User: The target is a bacterial thiosulfate dehydrogenase.

Target sequence: MKPGIWLLLAGLAATPAYSDEFTEEDLKRWQAEYMKVMQKGEKLFHSTLGTNQVSCDQCHPNGANTHPETYPKFQKQLGKVATLREMINWCLQNPLEGKPLPLDSDEMIALEAYIVWERRGVPLAPGKH

Starting binder: SAEEEFQEEIDEFEDLVYEYRDENGGEELTDEQKEELLERFKEIAAESPNPKSPAYVRAAFEILVNDDF

Here is the predicted structure of the unmutated complex.
């Protein structure tokens, strides 16, 4: 459903449902774009991204113990409230003995997409330990 | 059994657990914490696609000792 017609008709605050802005075709296409990024992340998660020949999935099989639903939260390793992406960089640098990724890089976005995908349906619990 | 298959890795992990001292007071882990870490290591090693790579045990220790439970 396109937002333009309903936005142009805005005037009465009765019960219009402006939140239905997208067509089913658009939603399907955008979900397919997400799945491409998620699949790239899965491949990276199984790759030896650091220097010690260890991959993320060796310690996190099927995304275990990543808990993306709890971020942002205080992380003592970083000394601050941190995002999931910042913690991914801690793991790249320390257990994997590698280099951090730029926080807005395609690779970081892909890794985040995969980790969240493995925990899809778990309720958000930000700040929780 | 998985424990027989991974005994060298388990022994190495136990050494890391025994030698661990925290950064804020040099405190070692309690016996309960040591047992919990060892059980978690056995669980992830049994499911890991490659638990025998040379750096795996130390990397797993870093993850587990720094994760919240």
């Amino acid at each position: 459903m396109k937002p333009g017609i309903w936005l142009l008709l805005a005037g009465l605050a009765a019960t219009p449902a402006y939140s239905d802005e997208f067509t089913e075709e658009d939603l399907k296409r955008w979900q397919a774009e997400y799945m491409k990024v998620m699949q790239k992340g899965e491949k990276l998660f199984h790759s030896t991204l650091g220097t010690n020949q260890v991959s993320c999935d060796q310690c996190h099989p099927n995304g275990a113990n990543t808990h993306p639903e709890t971020y942002p939260k205080f992380q003592k390793q970083l000394g601050k409230v941190a995002t999931l992406r910042e913690m991914i960089n801690w793991c790249l640098q320390n257990p994997l003995e590698g280099k951090p990724l730029p926080l807005d890089s395609d690779e970081m976005i892909a890794l985040e997409a995969y980790i969240v995908w493995e925990r899809r349906g778990v309720p958000l619990a930000p700040g929780k330990h | 059994s998985a424990e027989e298959e991974f005994q060298e890795e388990i022994d190495e992990f136990e050494d890391l657990v025994y030698e661990y001292r925290d950064e804020n007071g040099g405190e070692e882990l309690t016996d309960e914490q040591k047992e919990e870490l060892l059980e978690r290591f056995k669980e992830i090693a049994a499911e890991s696609p490659n638990p025998k790579s040379p750096a795996y045990v130390r990397a797993a220790f870093e993850i587990l000792v720094n994760d919240d439970f």

Reply: None of these binders has been made or tested; all structures and binding effects are predictions.

User: Is predicted binding gained or reduced with Glu47Asp + Arg58Lys + Glu62Ala?

Reply: Reduced. Binder Glu47 and Glu62 originally rest against target Pro61 and Pro95, and shorter side chains may fall short. The mutant has no reliable pose to confirm this.

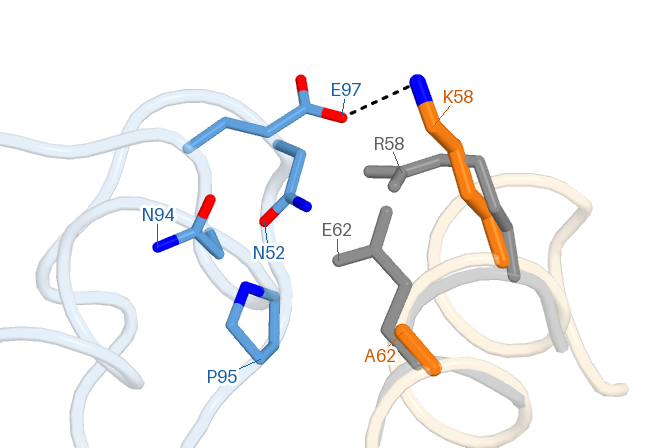
Glu62Ala and Arg58Lys near target Asn94, Pro95 and Glu97, with old side chains gray, new ones orange and target residues blue. In every panel, a dashed line is a polar contact in that particular model; a bond that most other predictions lack is treated as absent in the text.

User: Does Ser48Ala + Tyr56Ala + Ala60Glu give better predicted affinity than the baseline?

Reply: No, much poorer, with no dependable pose. Binder Ser48 and Tyr56 both hydrogen-bond to the backbone of target Gln58. Alanines cannot, and losing the ring may also leave a gap.

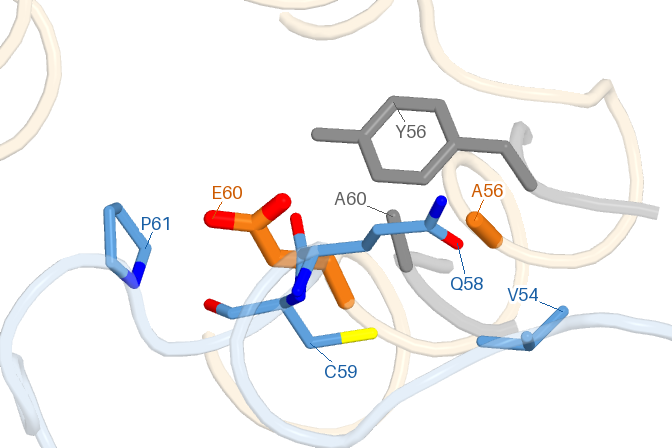
Tyr56Ala and Ala60Glu near target Val54, Gln58, Cys59 and Pro61.

User: Should Asn50Lys go into the affinity-maturation round?

Reply: Yes; it is predicted to boost binding greatly and becomes the baseline. Asparagine contacts only target Gln58. The longer, positive lysine also forms a salt bridge with target Asp57 and hydrogen bonds to Ser55 and the His46 backbone, plausibly explaining the gain.

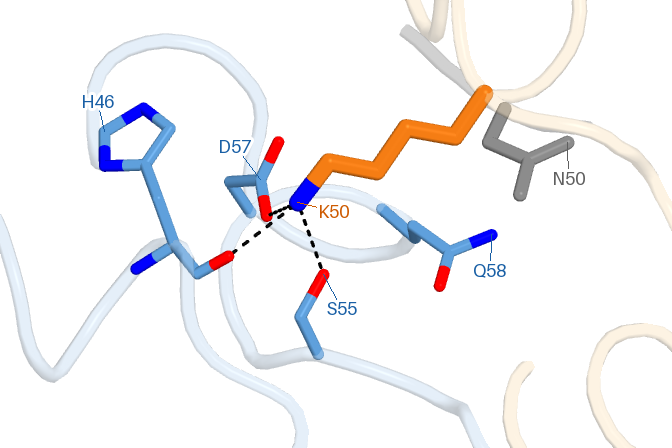
Asn50Lys with target His46, Ser55, Asp57 and Gln58.

User: What happens to predicted binding with Glu47Phe + Lys50Tyr?

Reply: It is reduced. Tyrosine hydrogen-bonds to target Asp57 but cannot replace the salt bridge. Phenylalanine loses target Pro61, and the binder shifts.

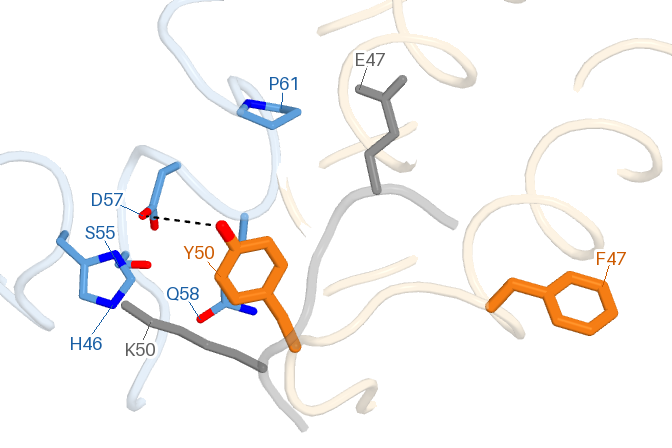
Lys50Tyr and Glu47Phe with target Asp57, Gln58 and Pro61.

User: Does Ile44Tyr + Glu47Arg + Glu62Met improve predicted affinity?

Reply: No, it is far poorer. Binder positions 44 and 47, in the second helix, lose target Cys59 and Pro61, perhaps because the larger side chains fit badly. Methionine keeps target Asn94 and Pro95 and adds Trp90.

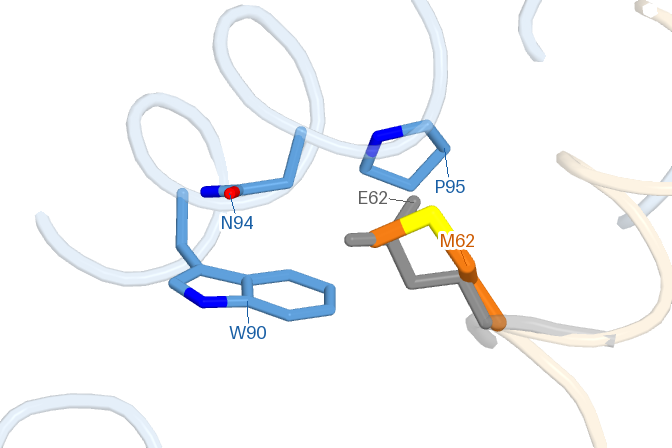
Glu62Met with target Trp90, Asn94 and Pro95.

User: Is Tyr56Phe worth including?

Reply: It's optional; predicted binding is about the same, so the baseline stays. The ring still lies against target Gln58 and Cys59, though the hydrogen bond and target Val54 contact go. The hydroxyl appears dispensable.

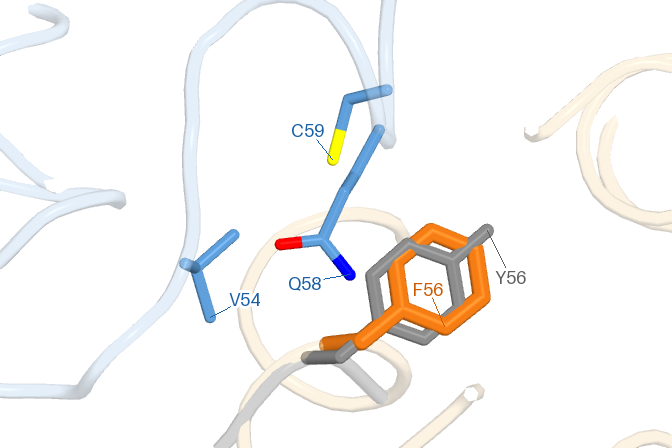
Tyr56Phe with target Val54, Gln58 and Cys59.

User: Is predicted binding gained or reduced with Tyr56His + Glu62Trp + Asn66Thr?

Reply: Sharply reduced. All three alter contacts from the binder's third helix, including Asn66's with target Gln77 and Trp90. Without a trustworthy pose, the cause is unclear.

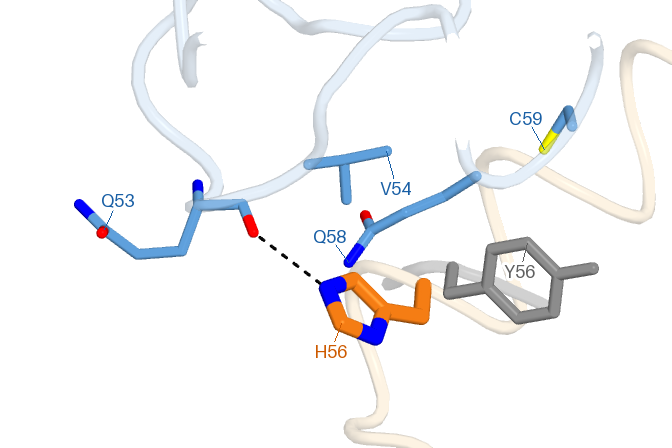
Tyr56His near target Val54, Gln58 and Cys59.

User: Does Arg40Glu + Glu62Met + Ile63Val beat the baseline's predicted affinity?

Reply: Yes, and all three carry forward. Methionine keeps target Asn94 and Pro95, valine keeps Cys59 and Pro95, and binder Ile44 gains target Pro61. Position 40 stays off the interface. An uncharged side chain may suit the proline surface, but no mutation can be credited alone.

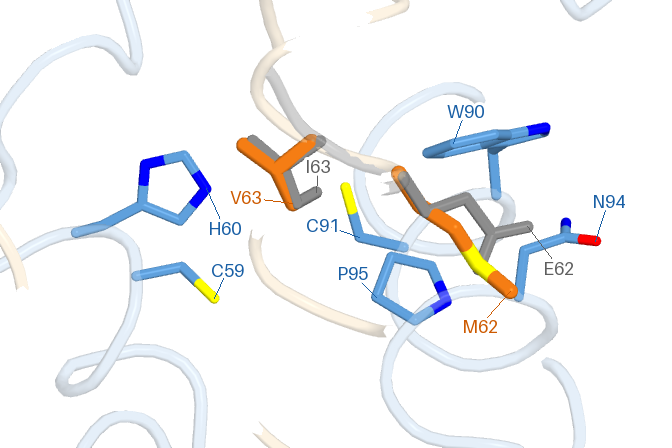
Ile63Val and Glu62Met with target Cys59, Asn94 and Pro95.

User: Should Lys52Tyr go into the maturation round?

Reply: No; it is predicted to undermine binding. Neither side chain holds a target contact, but nearby binder Lys50 loses its hydrogen bonds, suggesting an indirect effect on their loop.

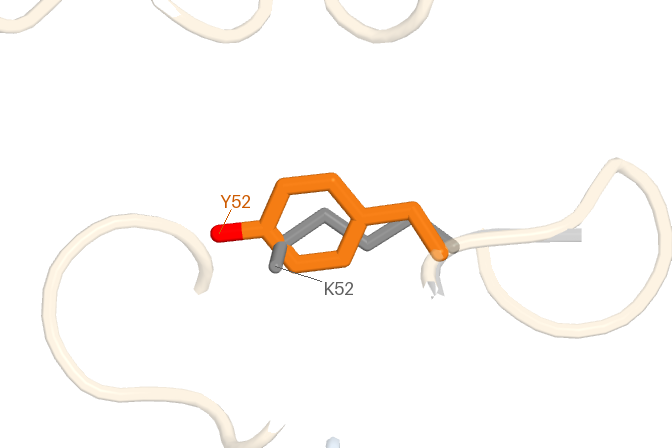
Lys52Tyr, with no target residue close enough to draw.

User: Does predicted binding rise or fall with Ile10Leu?

Reply: It falls. This first-helix position makes no steady target contact either way, and the contacts don't explain the drop.

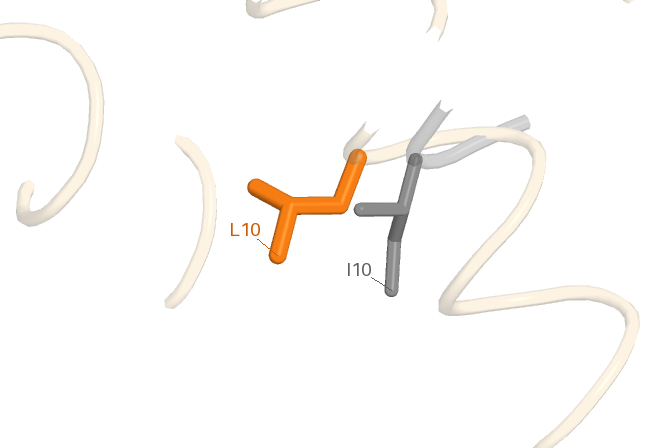
Ile10Leu, with no target residue close enough to draw.

User: Does Lys50Asn + Ser53Ala + Ala55Arg give better predicted affinity?

Reply: No, much poorer, and the pose is uncertain. This undoes the helpful lysine, while arginine may crowd target Asn52, which binder Ala55 touches.

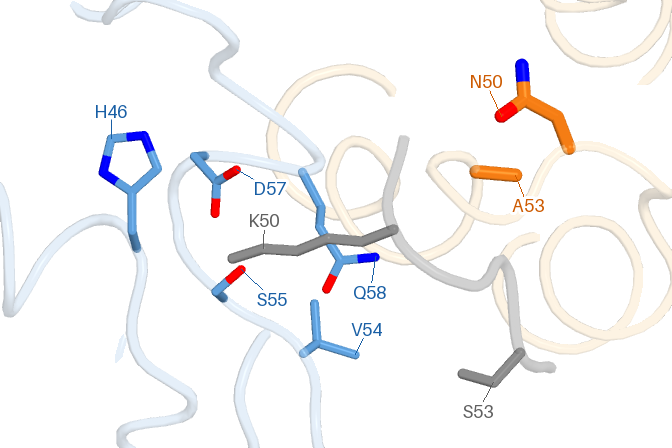
Lys50Asn and Ser53Ala, overlaid on the earlier pose, near target Val54, Ser55 and Asp57.

User: Does Glu47Ala + Lys50Met + Ala60Leu belong in the round?

Reply: No; the predictions indicate weaker binding. Alanine retains target Pro61 and leucine settles against target Cys59, but uncharged methionine loses all of lysine's contacts, a plausible cost.

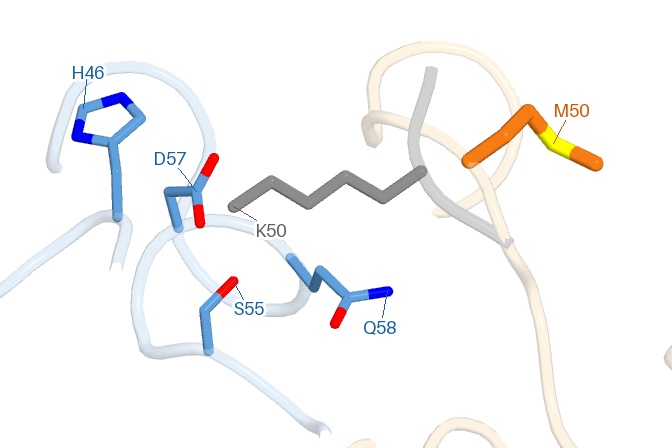
Lys50Met with target His46, Ser55, Asp57 and Gln58.

User: Is predicted binding gained or reduced with Ser48Ala + Val57Ala?

Reply: Greatly reduced. Binder Ser48 only grazes target Gln58, and Val57 makes no steady contact. Yet the mutant shifts, pulling binder Ile44 and Glu47 off target Cys59 and Pro61. Valine may help support the binder's fold.

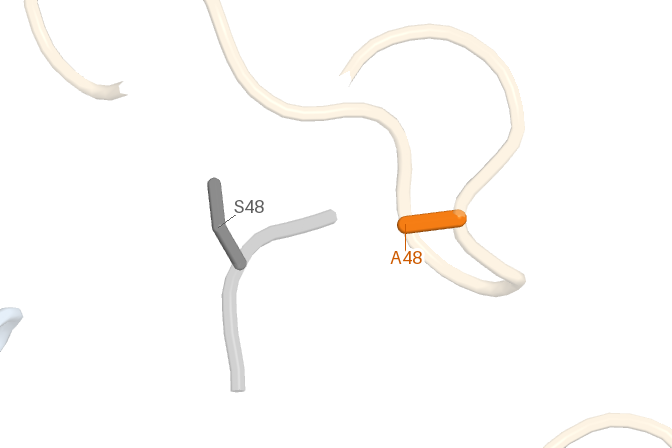
Ser48Ala, with the old binder overlaid on the new pose and no target residue close enough to draw.

User: Does Lys50Glu + Ala59Leu improve predicted affinity?

Reply: No, it is far poorer. Glutamate loses lysine's contacts and could be repelled by target Asp57. Leucine adds target Val54, but may crowd its neighbors: binder Met62 loses target Asn94, and binder Val63 loses target Pro95.

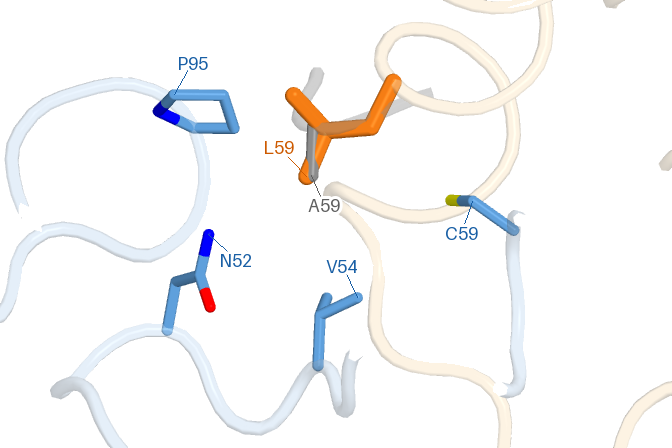
Ala59Leu with target Val54, Cys59 and Pro95.

User: Should Arg58Trp + Ala60Pro + Phe69Ile be taken forward?

Reply: No; predicted binding suffers badly, and no convincing pose emerges. These positions have little target contact in the baseline, but proline could disrupt the binder's third helix.

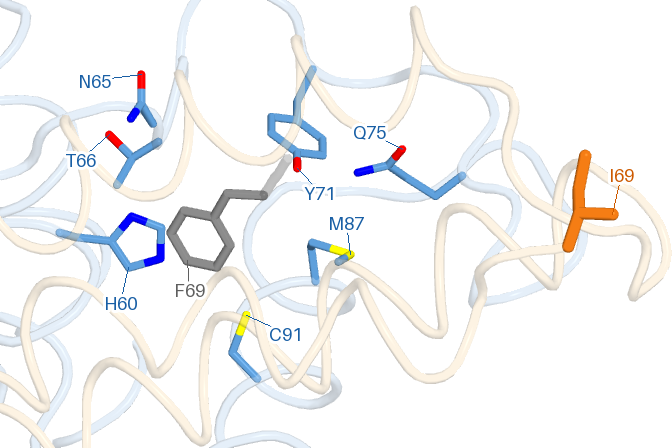
Phe69Ile, overlaid on the earlier pose, near target His60, Tyr71 and Met87.

User: Which way does predicted binding go with Lys50Glu + Arg58Gln + Phe69Leu?

Reply: Down. The terminal leucine reaches target Met87 and Tyr71, but glutamate again forfeits the salt bridge, and the binder's second helix leaves target Cys59 and Pro61 as the pose shifts.

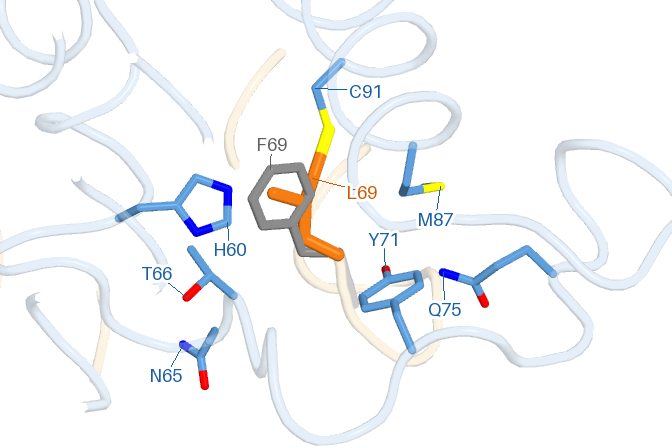
Phe69Leu with target His60, Tyr71 and Met87.

User: Does Ser48Ala + Lys52Tyr give better predicted affinity?

Reply: No, about equal, so the baseline stays. Binder Ala48 and Pro49 nestle against target Gln58, while binder Lys50 loses its salt bridge and hydrogen bonds. Since Lys52Tyr alone does worse, alanine seems to compensate.

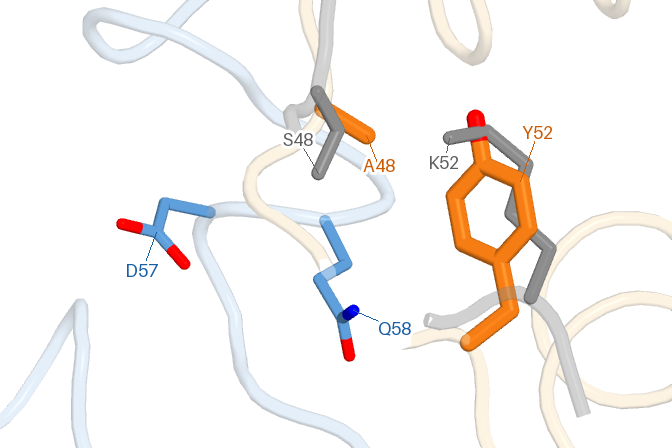
Ser48Ala and Lys52Tyr with target Asp57 and Gln58.

User: Should Ile10Leu + Ser48Ala go into the round?

Reply: Yes; the pair is predicted to boost binding and becomes the baseline. Leucine stays off the interface. Binder Ala48 again meets target Gln58, and binder Pro49 adds a backbone hydrogen bond to it as Lys50's polar contacts disappear. Ile10Leu alone does worse, so alanine appears helpful in this setting.

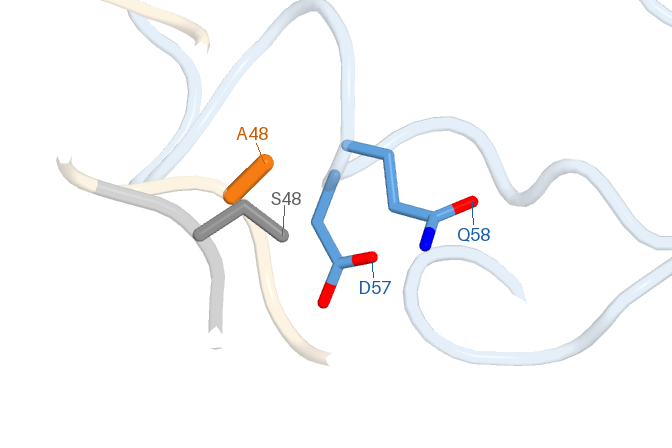
Ser48Ala with target Asp57 and Gln58.

User: Is predicted binding gained or reduced with Glu47Asn + Tyr56Leu?

Reply: Heavily reduced. Asparagine loses target Pro61. Leucine touches target Val54 and Gln58 but lacks the flat ring and its hydrogen-bonding hydroxyl. The binder shifts, and its Ile44 and Ala48 lose their contacts too.

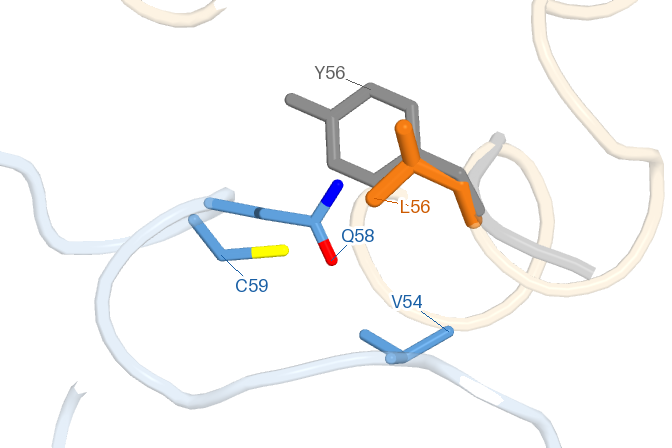
Tyr56Leu with target Val54, Gln58 and Cys59.

User: Which design is best overall?

Reply: The one carrying Ile10Leu + Arg40Glu + Ser48Ala + Asn50Lys + Glu62Met + Ile63Val. It is predicted to bind far better than the start, with a confidently modelled interface.

Final binder: SAEEEFQEELDEFEDLVYEYRDENGGEELTDEQKEELLEEFKEIAAEAPKPKSPAYVRAAFMVLVNDDF

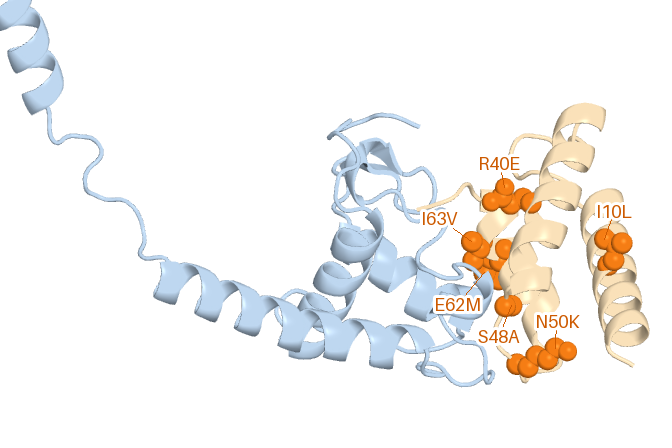
The final complex, with the target pale blue, the binder pale orange and side chains that differ from the start as orange spheres.

User: What does this target want from a binder?

Reply: The predictions favor a snug fit around target Gln58, using binder Ala48, backbone hydrogen bonds from Pro49 and Pro51, and tyrosine or phenylalanine at 56. Lysine is favored at binder position 50, although its salt bridge to target Asp57 is absent from the final model.

They also favor modest nonpolar side chains, binder Ile44, Ala59, Met62 and Val63, across target Val54, Cys59, Pro61 and Pro95. Binder Glu47 helps cover target Pro61, and binder Asn66 meets target Gln77 and Trp90. In the final model, binder Phe69 also lies against target His60, Met87 and Cys91.

The predictions argue against glutamate at binder position 50, bulky replacements at 44, 47 or 59, small or nonaromatic residues at 56, alanine at 57 and proline within the third helix. Those warnings come from combined mutations, so each is tentative.